# Changing a minibinder against bacterial dihydrofolate reductase

Target, bacterial dihydrofolate reductase: MVISLIAAMASNRVIGNRGYMPWKIPTELRRFRRITMGHTVVMGRKTYESIGHALPGRTNIVLTSKVDYRAPGCIIARDLPSAIKICPEDENEMFVCGGGKLYKEALSIADRIYLSVIHRAVEGDVFFPEIPSKKFQEIRSEDYEDILPYTLSIYERVT

Starting binder: DEQDEKDEEVFIRLLKEEFGVDDPSVIEEMKEVFRNKVKFLKKEGIKLSSAQLIIDVLNLALLFL

Folding the sequences together gives this model.
């Protein structure tokens, strides 16, 4: 099973401000949906709450240590190892969708990173972790135009 | 709350008219997404204009549609 990170960040690495991103990029969101459709998505509690619903057509796993936390249509797991264990038997690629703490934790075990970099710096308090250049190689880079220009980069683990 | 209900009505109208969504079960899901977004923003102390909120949730709907 491939373990992938998927994220969008500002040019200054911001991925959120108190769990909120003030603007969204339609083509990037459609790409997120297309890439993740039919797969397992793993997210932290705050990321799930900012979306407000289980994502249809995907197996939704919400990570939280809160006792009796309920997220309709989602599977609750305590940690990332537990989430990996409970993936469907036929799952071939699991997607880690944030937030910042989960990205940092998952980076140590990830095989692939899908990263959109919006060509704008924004104020925020949650950041995407630095990608270890000795452990990941950029294998694809594509520029896109939308309401804001952005670059999609795909990294793969080299070890 | 009354303004939130008006904003939800505008969101749903735009979803139907601009995105071509007419499946009643999808519409009910999107109403829940809208309401949960309003709840989230209030919990976090984030203020958006009606236009900003509606546009934000229309974009968020792209993850569902």
């Amino acid at each position: 099973m491939v373990i992938s990170l998927i994220a969008a960040m500002a040019s200054n690495r911001v991925i959120g401000n108190r769990g909120y991103m003030p603007w969204k990029i339609p083509t990037e969101l459609r790409r997120f949906r297309r890439i993740t459709m039919g797969h397992t998505v793993v997210m932290g509690r705050k990321t799930y709450e900012s979306i407000g619903h289980a994502l249809p057509g995907r197996t939704n796993i919400v990570l939280t240590s809160k006792v009796d936390y309920r997220a309709p249509g989602c599977i609750i797991a305590r940690d990332l190892p537990s989430a990996i264990k409970i993936c469907p038997e036929d799952e071939n690629e699991m997607f880690v969708c944030g937030g910042g703490k989960l990205y940092k934790e998952a980076l140590s075990i990830a095989d692939r990173i899908y990263l959109s970099v919006i060509h704008r710096a924004v104020e925020g308090d949650v950041f995407f972790p630095e990608i270890p250049s000795k452990k990941f190689q950029e294998i694809r880079s594509e520029d896109y135009e939308d309401i804001l220009p952005y670059t999609l980069s795909i990294y793969e683990r080299v070890t | 709350d009354e303004q939130d209900e008006k904003d939800e009505e505008v969101f749903i109208r735009l979803l139907k008219e601009e995105f071509g969504v007419d499946d009643p079960s999808v519409i009910e899901e999107m109403k829940e997404v809208f309401r949960n977004k309003v709840k989230f923003l209030k919990k976090e102390g984030i203020k958006l204009s009606s236009a900003q909120l509606i546009i934000d949730v229309l974009n968020l709907a792209l993850l569902f549609l």

All structures and binding changes here are a model's predictions, not measurements.

## Round 1: Lys37 to Ala, Asn59 to Val

Problem: Binder Lys37 hydrogen-bonds to the backbone of target Ser50, and Asn59 rests against target Lys24. What would you expect with Ala and Val in their places?

Solution: Expect much weaker binding. No reliable complex emerges, possibly because alanine cannot supply lysine's hydrogen bond, though either change could be responsible. The starting design remains the baseline, the best so far.

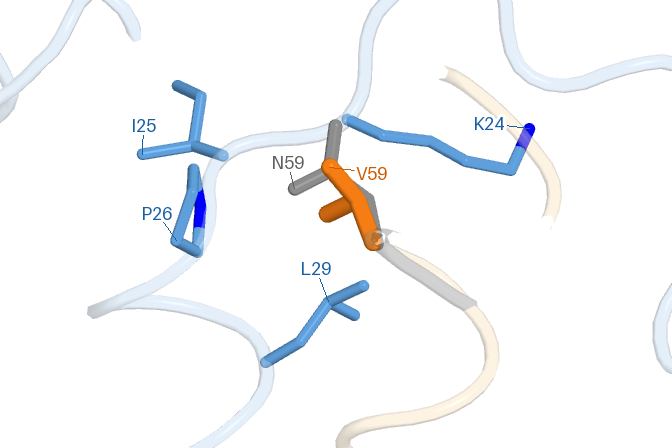
Asn59 to Val, with the old side chain gray, the new one orange, and target Lys24, Pro26 and Leu29 blue. The close-ups each come from a single predicted structure, whose polar contacts are dashed; some don't hold up in repeat predictions, and the text doesn't count them.

## Round 2: Glu29 to Ser, Val33 to Gln, Lys37 to Tyr

Problem: Binder Glu29 and Val33 touch target His53, while Lys37 bonds to target Ser50. Report the expected outcome of these changes.

Solution: Likely severely impaired relative to the baseline. The binder's placement becomes uncertain, perhaps because the His53 packing and Ser50 bond are disturbed together.

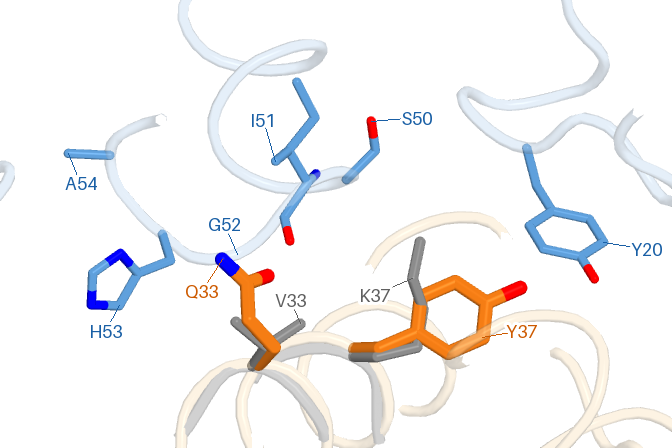
Lys37 to Tyr and Val33 to Gln, overlaid on the earlier pose near target Ser50 and His53.

## Round 3: Glu29 to Met, Asn59 to Lys, Leu60 to Ile

Problem: Binder Glu29, Asn59 and Leu60 touch target His53, Lys24 and Ile51, respectively. How would you describe the impact of these changes on binding?

Solution: Positive, most likely, and all three enter the baseline. Met29 reaches target Pro56 as well as His53, while Lys59 and Ile60 meet target Lys24. Binder Glu32 gains a hydrogen bond to His53, and Leu63 loses target Leu55. Flexible, nonpolar methionine plausibly suits the His53 and Pro56 rings, but its share is unknown.

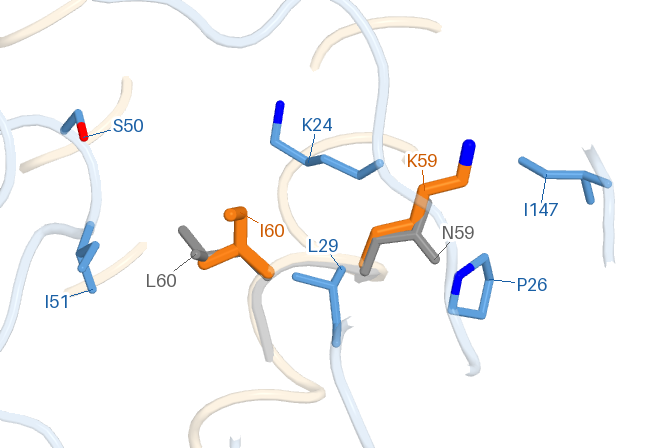
Asn59 to Lys and Leu60 to Ile near target Lys24 and Ile51.

## Round 4: Asn36 to Phe, Leu63 to Ala

Problem: Binder Asn36 hydrogen-bonds to the backbone of target Gly52. Leu63 nestles against target Leu29 and Phe32, its backbone bonding to target Arg58. Is the changed binder worse than the baseline?

Solution: Yes, it is predicted to bind far worse, with no dependable placement. Phenylalanine cannot make asparagine's bond and alanine fills less hydrophobic space, so either may be responsible.

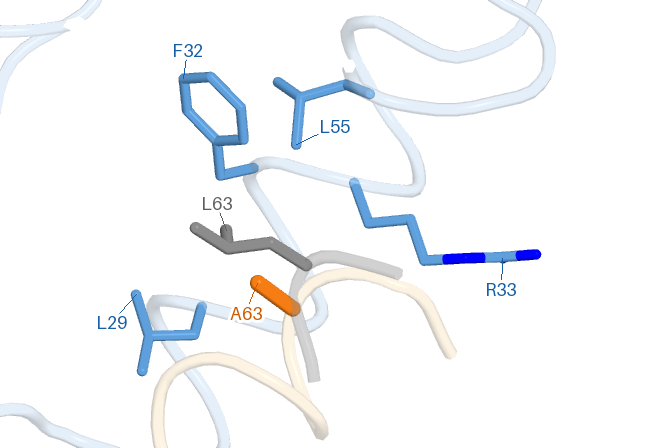
Leu63 to Ala, overlaid on the earlier pose near target Leu29 and Phe32.

## Round 5: Leu41 to Met, Leu48 to Tyr, Phe64 to Met

Problem: Binder Leu48 lies against target Tyr20, which Leu41 only grazes. Phe64 covers target Ile51, His53, Leu55 and Pro56. Gain, loss or no change?

Solution: A large predicted loss. Met41 and Tyr48 make no lasting contact, and Met64 keeps only His53 and Pro56. Binder Glu32 and Ile46 lose target His53 and Tyr20, respectively, although Ile60 gains target Ile51. The scattered losses may add up, but the contacts single out no cause.

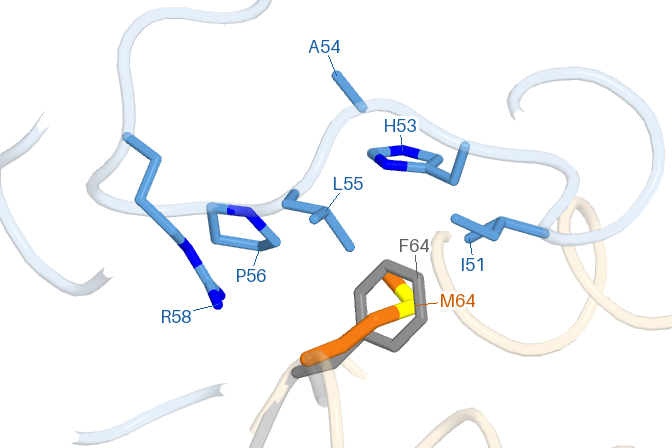
Phe64 to Met near target Ile51, His53, Leu55 and Pro56.

## Round 6: Leu48 to Tyr, Lys59 to Met

Problem: Binder Leu48 touches target Tyr20, and Lys59 touches target Lys24. Does binding get worse or better with this variant?

Solution: Most likely neither, so the baseline stays. Tyr48 loses Tyr20, while Met59 spreads across target Lys24, Pro26 and Leu29, and binder Leu63 regains target Leu55. Either both changes are tolerated or the added packing offsets a loss.

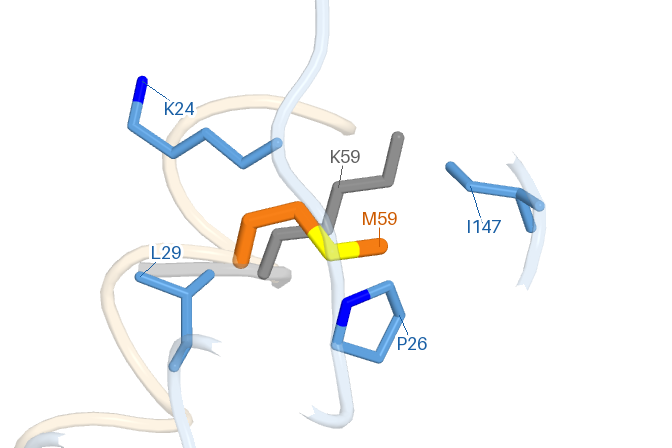
Lys59 to Met near target Lys24, Pro26 and Leu29.

## Round 7: Lys37 to Val, Leu65 to Gln

Problem: Binder Lys37 bonds to the backbone of target Ser50 but sits near the similarly charged target Lys24. Leu65 brushes target Arg33. What would you expect from these changes?

Solution: Expect much weaker binding, with no convincing complex. Since Leu65 makes so little contact, the Ser50 bond may matter more than relief from charge repulsion.

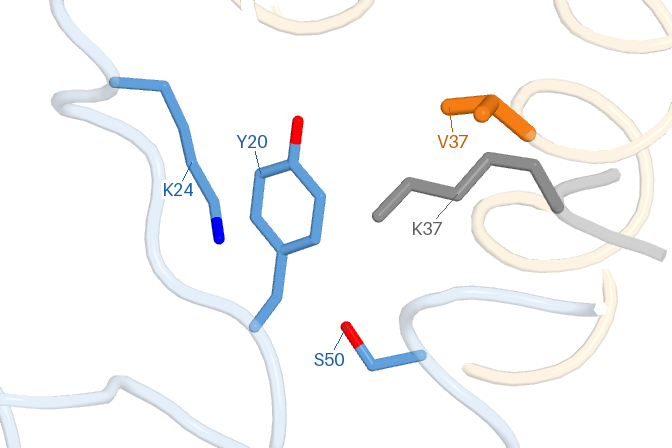
Lys37 to Val near target Tyr20, Lys24 and Ser50.

## Round 8: Ile55 to Gln, Asp56 to Glu

Problem: Binder Ile55 has no consistent target contact. Asp56 hydrogen-bonds to target Tyr20 and forms a salt bridge with target Lys24. Report the expected outcome of both changes.

Solution: Likely improved, and both join the baseline. Gln55 takes over the Tyr20 bond and touches Lys24, while Glu56 simply leans on Tyr20. Binder Gln52 also reaches Tyr20, and Lys59 bonds to the backbones of target Met21 and Trp23. This polar network may outweigh losing the salt bridge and binder Glu32's hold on target His53.

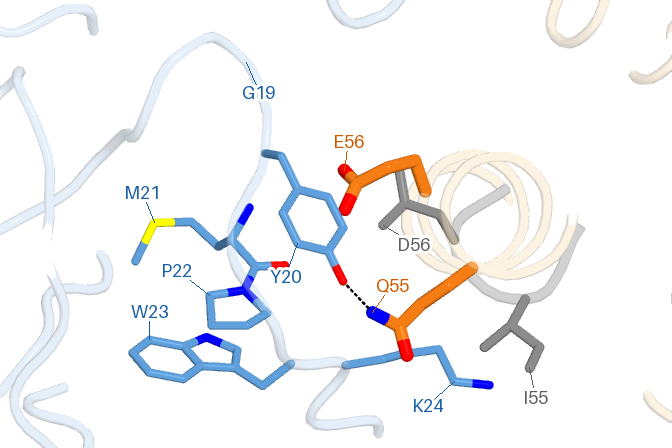
Asp56 to Glu and Ile55 to Gln near target Tyr20, Met21 and Lys24.

## Round 9: Leu62 to Met, Leu63 to Pro

Problem: Binder Leu62 contacts target Lys24, Pro26, Leu29 and Arg30, while Leu63 engages target Leu29, Phe32 and Arg58. How would you describe the impact of these changes?

Solution: Strongly negative, most likely, with no trustworthy arrangement. Proline lacks a backbone amide hydrogen and may distort the end of the binder's third helix, though Met62 could contribute.

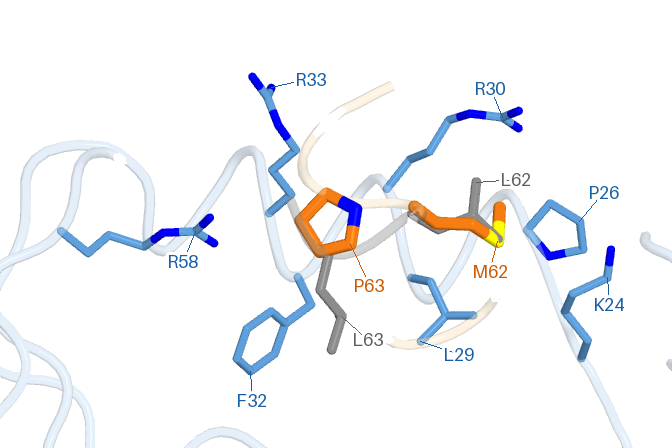
Leu62 to Met and Leu63 to Pro, overlaid on the earlier pose near target Pro26, Leu29 and Phe32.

## Round 10: Leu58 to Met, Leu63 to Ile

Problem: Binder Leu58 grazes target Lys24. Leu63 touches target Leu29 and Phe32 and bonds through its backbone to target Arg58. Is the binder worse after these changes?

Solution: No, it is predicted to bind better, and both are carried forward. Met58 still only grazes Lys24, while Ile63 keeps leucine's contacts and adds target Leu55. Branching nearer the backbone may fit this hydrophobic patch better.

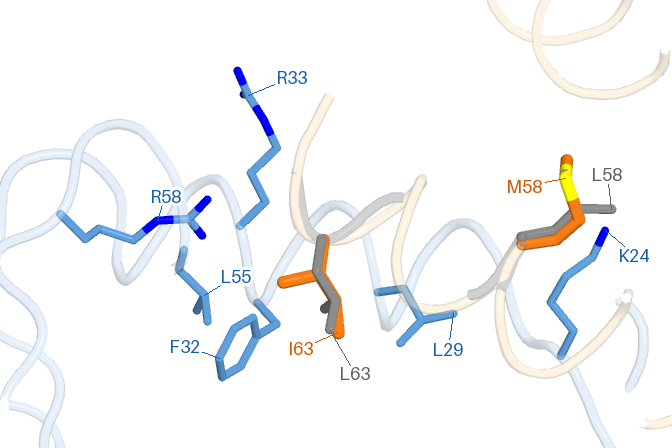
Leu63 to Ile and Leu58 to Met near target Lys24, Phe32 and Leu55.

## Round 11: Glu32 to Asp, Glu56 to Gly

Problem: Binder Glu32 scarcely reaches target His53, and Glu56 rests on target Tyr20. Gain, loss or no change?

Solution: A large predicted loss, leaving the binding position unresolved. Glycine removes the side chain that meets Tyr20 and may loosen the third helix, although an effect of Asp32 cannot be excluded.

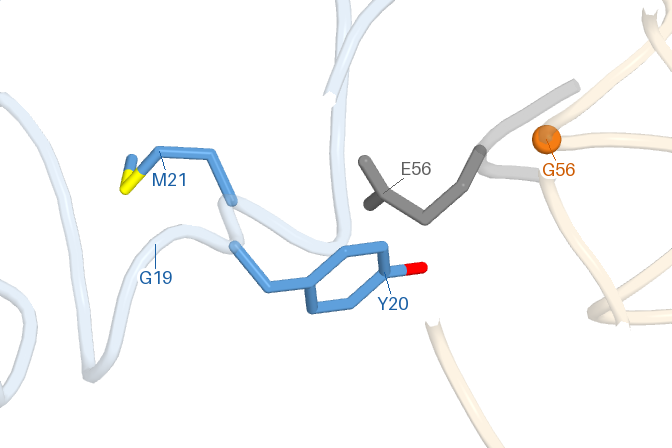
Glu56 to Gly near target Gly19, Tyr20 and Met21.

## Round 12: Phe40 to Val, Leu62 to Lys, Ile63 to Glu

Problem: Binder Phe40 lies against target Glu49 and Ser50. Leu62 and Ile63 cover the target patch around Pro26, Leu29, Phe32 and Leu55. Does binding get worse or better?

Solution: Far worse, most likely, with no reliable complex. Charged groups are costly to strip of water and probably suit this nonpolar patch poorly. Shrinking Phe40 may add to the damage.

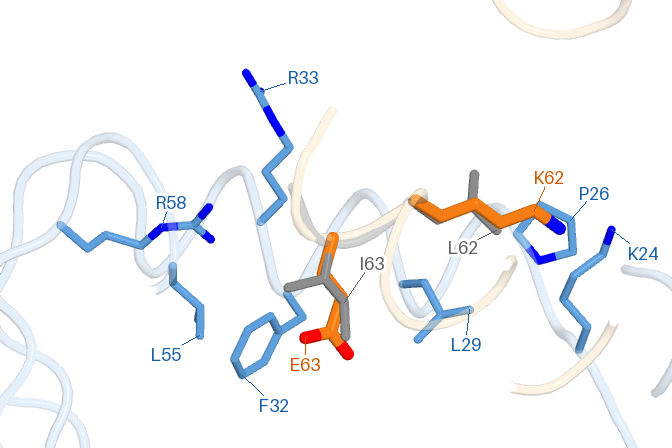
Ile63 to Glu and Leu62 to Lys, overlaid on the earlier pose near target Leu29, Phe32 and Leu55.

## Round 13: Met29 to Glu, Lys43 to Ser, Leu62 to Ala

Problem: Binder Met29 touches target His53 and Pro56, Lys43 forms a salt bridge with target Glu49 near Arg45, and Leu62 spans target Lys24, Pro26, Leu29 and Arg30. What would you expect from these changes?

Solution: Expect weaker binding. Glu29 just brushes His53, Ser43 loses contact, and Ala62 keeps only Leu29. Binder Phe64 also loses target Arg33, Ile51 and Leu55. New hydrogen bonds to target Met21 and Ser50 apparently cannot repay the lost packing and salt bridge.

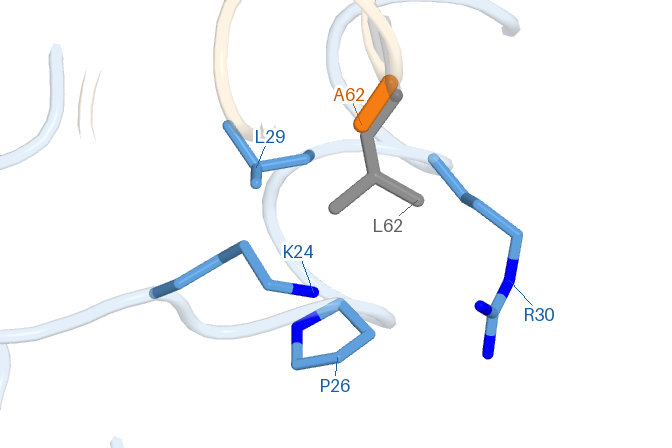
Leu62 to Ala near target Lys24, Pro26, Leu29 and Arg30.

## Round 14: Ile63 to Val, Phe64 to Ile

Problem: Binder Ile63 engages target Leu29, Phe32, Leu55 and Arg58. Phe64 covers target Ile51, His53, Leu55 and Pro56, its backbone bonding to target Arg33. Report the expected outcome.

Solution: Likely comparable to the baseline, which stays. Val63, branched like isoleucine, preserves that position's contacts. Ile64 keeps only Pro56, which binder Met29 no longer reaches. The contacts do not explain why this costs so little.

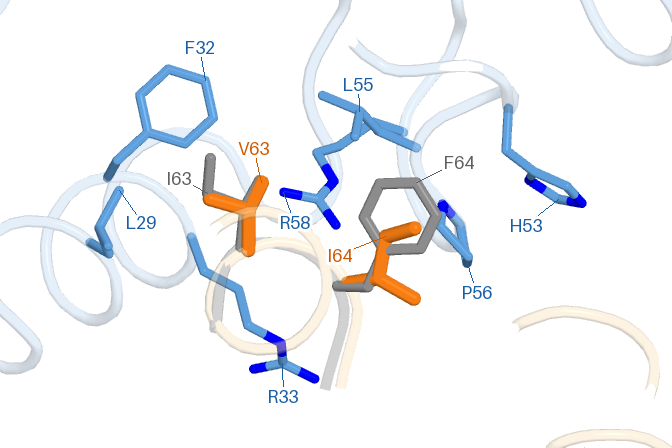
Phe64 to Ile and Ile63 to Val near target Phe32, Leu55 and Pro56.

## Round 15: Phe40 to His, Glu56 to Tyr, Leu62 to Glu

Problem: Binder Phe40 meets target Glu49 and Ser50, Glu56 meets target Tyr20, and Leu62 sits around target Pro26 and Leu29. How would you describe the impact of these changes?

Solution: Strongly negative, most likely, with no settled placement. Glutamate may be a poor substitute for leucine's packing despite target Lys24 and Arg30 nearby, but the other changes could also matter.

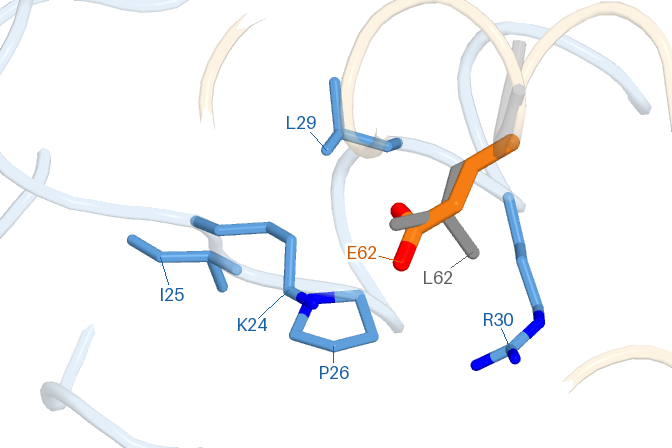
Leu62 to Glu, overlaid on the earlier pose near target Pro26, Leu29 and Arg30.

## Round 16: Glu44 to Gln, Leu48 to Thr, Leu65 to Glu

Problem: Binder Glu44 forms a salt bridge with target Lys46, Leu48 touches target Tyr20, and Leu65 skims target Arg33. Is the changed binder worse than the baseline?

Solution: Yes, far worse in the prediction, which finds no convincing complex. Neutral glutamine cannot form the salt bridge and threonine offers less nonpolar surface. Either could contribute, as could the added charge at the binder's tail.

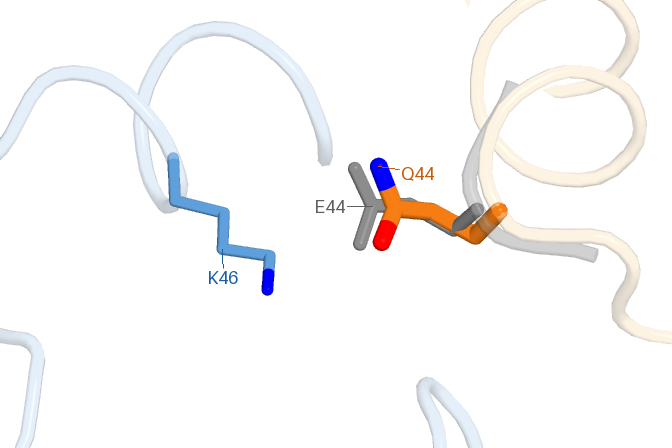
Glu44 to Gln, overlaid on the earlier pose near target Lys46.

## Round 17: Gln55 to Ser, Ile63 to Leu

Problem: Binder Gln55 lies along target Lys24, and Ile63 contacts target Leu29, Phe32, Leu55 and Arg58. Gain, loss or no change?

Solution: A predicted loss. The shorter Ser55 hardly reaches Lys24, and Leu63 loses target Leu55 while keeping its other partners. This echoes round 10 in suggesting a preference for isoleucine, though neither round isolates it.

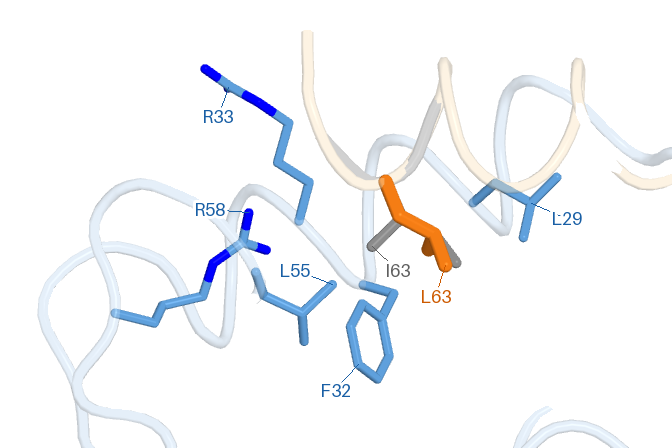
Ile63 to Leu near target Leu29, Phe32 and Leu55.

## Round 18: Ile63 to Trp, Phe64 to Asn

Problem: Binder Ile63 fits against target Leu29, Phe32 and Leu55, and Phe64 against target Ile51, His53, Leu55 and Pro56. Does binding get worse or better?

Solution: Far worse, most likely, and the binder cannot be placed reliably. Tryptophan may be too bulky for its site, and asparagine too polar for the neighboring surface.

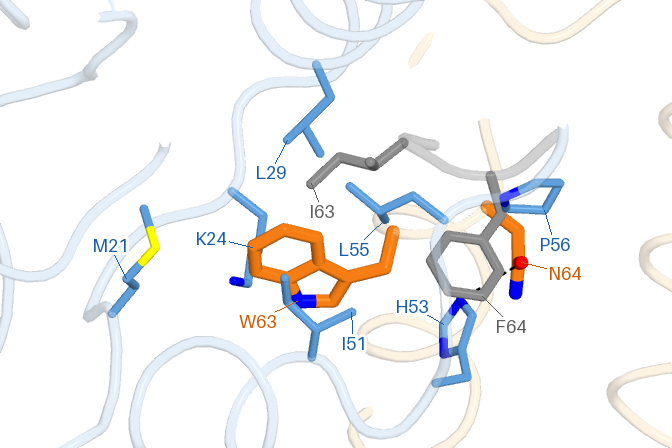
Ile63 to Trp and Phe64 to Asn near target Leu29, Ile51 and Leu55.

## What this target wants from a binder

The best design comes from round 10 and is predicted to bind far better than the start. It carries Glu29 to Met, Ile55 to Gln, Asp56 to Glu, Leu58 to Met, Asn59 to Lys, Leu60 to Ile and Leu63 to Ile.

Final binder: DEQDEKDEEVFIRLLKEEFGVDDPSVIEMMKEVFRNKVKFLKKEGIKLSSAQLIQEVMKIALIFL

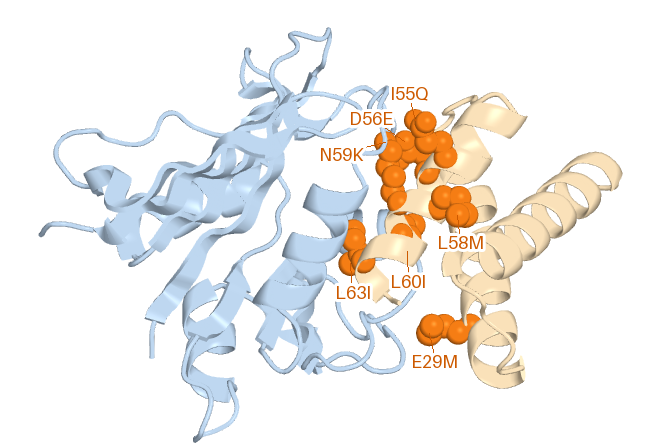
The final complex, with the target pale blue, the binder pale orange and side chains that differ from the start as orange spheres.

The predictions favor a hydrophobic end to the binder's third helix: Leu62 against target Pro26 and Leu29, a compact branched residue at 63 against target Leu29, Phe32 and Leu55, and a nonpolar residue at 64 against target Pro56. Val63 with Ile64 does about as well as Ile63 with Phe64. Binder Met29 and Val33 extend the packing to target His53, and Ile60 to target Ile51.

Around this patch, they favor polar partners. Binder Asn36 and Lys37 bond to the target backbone at Gly52 and Ser50, while Lys43 and Glu44 pair with target Glu49 and Lys46. The binder's long Gln55, Glu56 and Lys59 engage the target loop from Tyr20 to Lys24.

They disfavor variants with charge or alanine at binder positions 62 or 63, proline or tryptophan at 63, glycine at 56, or a replaced Lys37. Every round combines changes, so these preferences for individual positions remain inferences.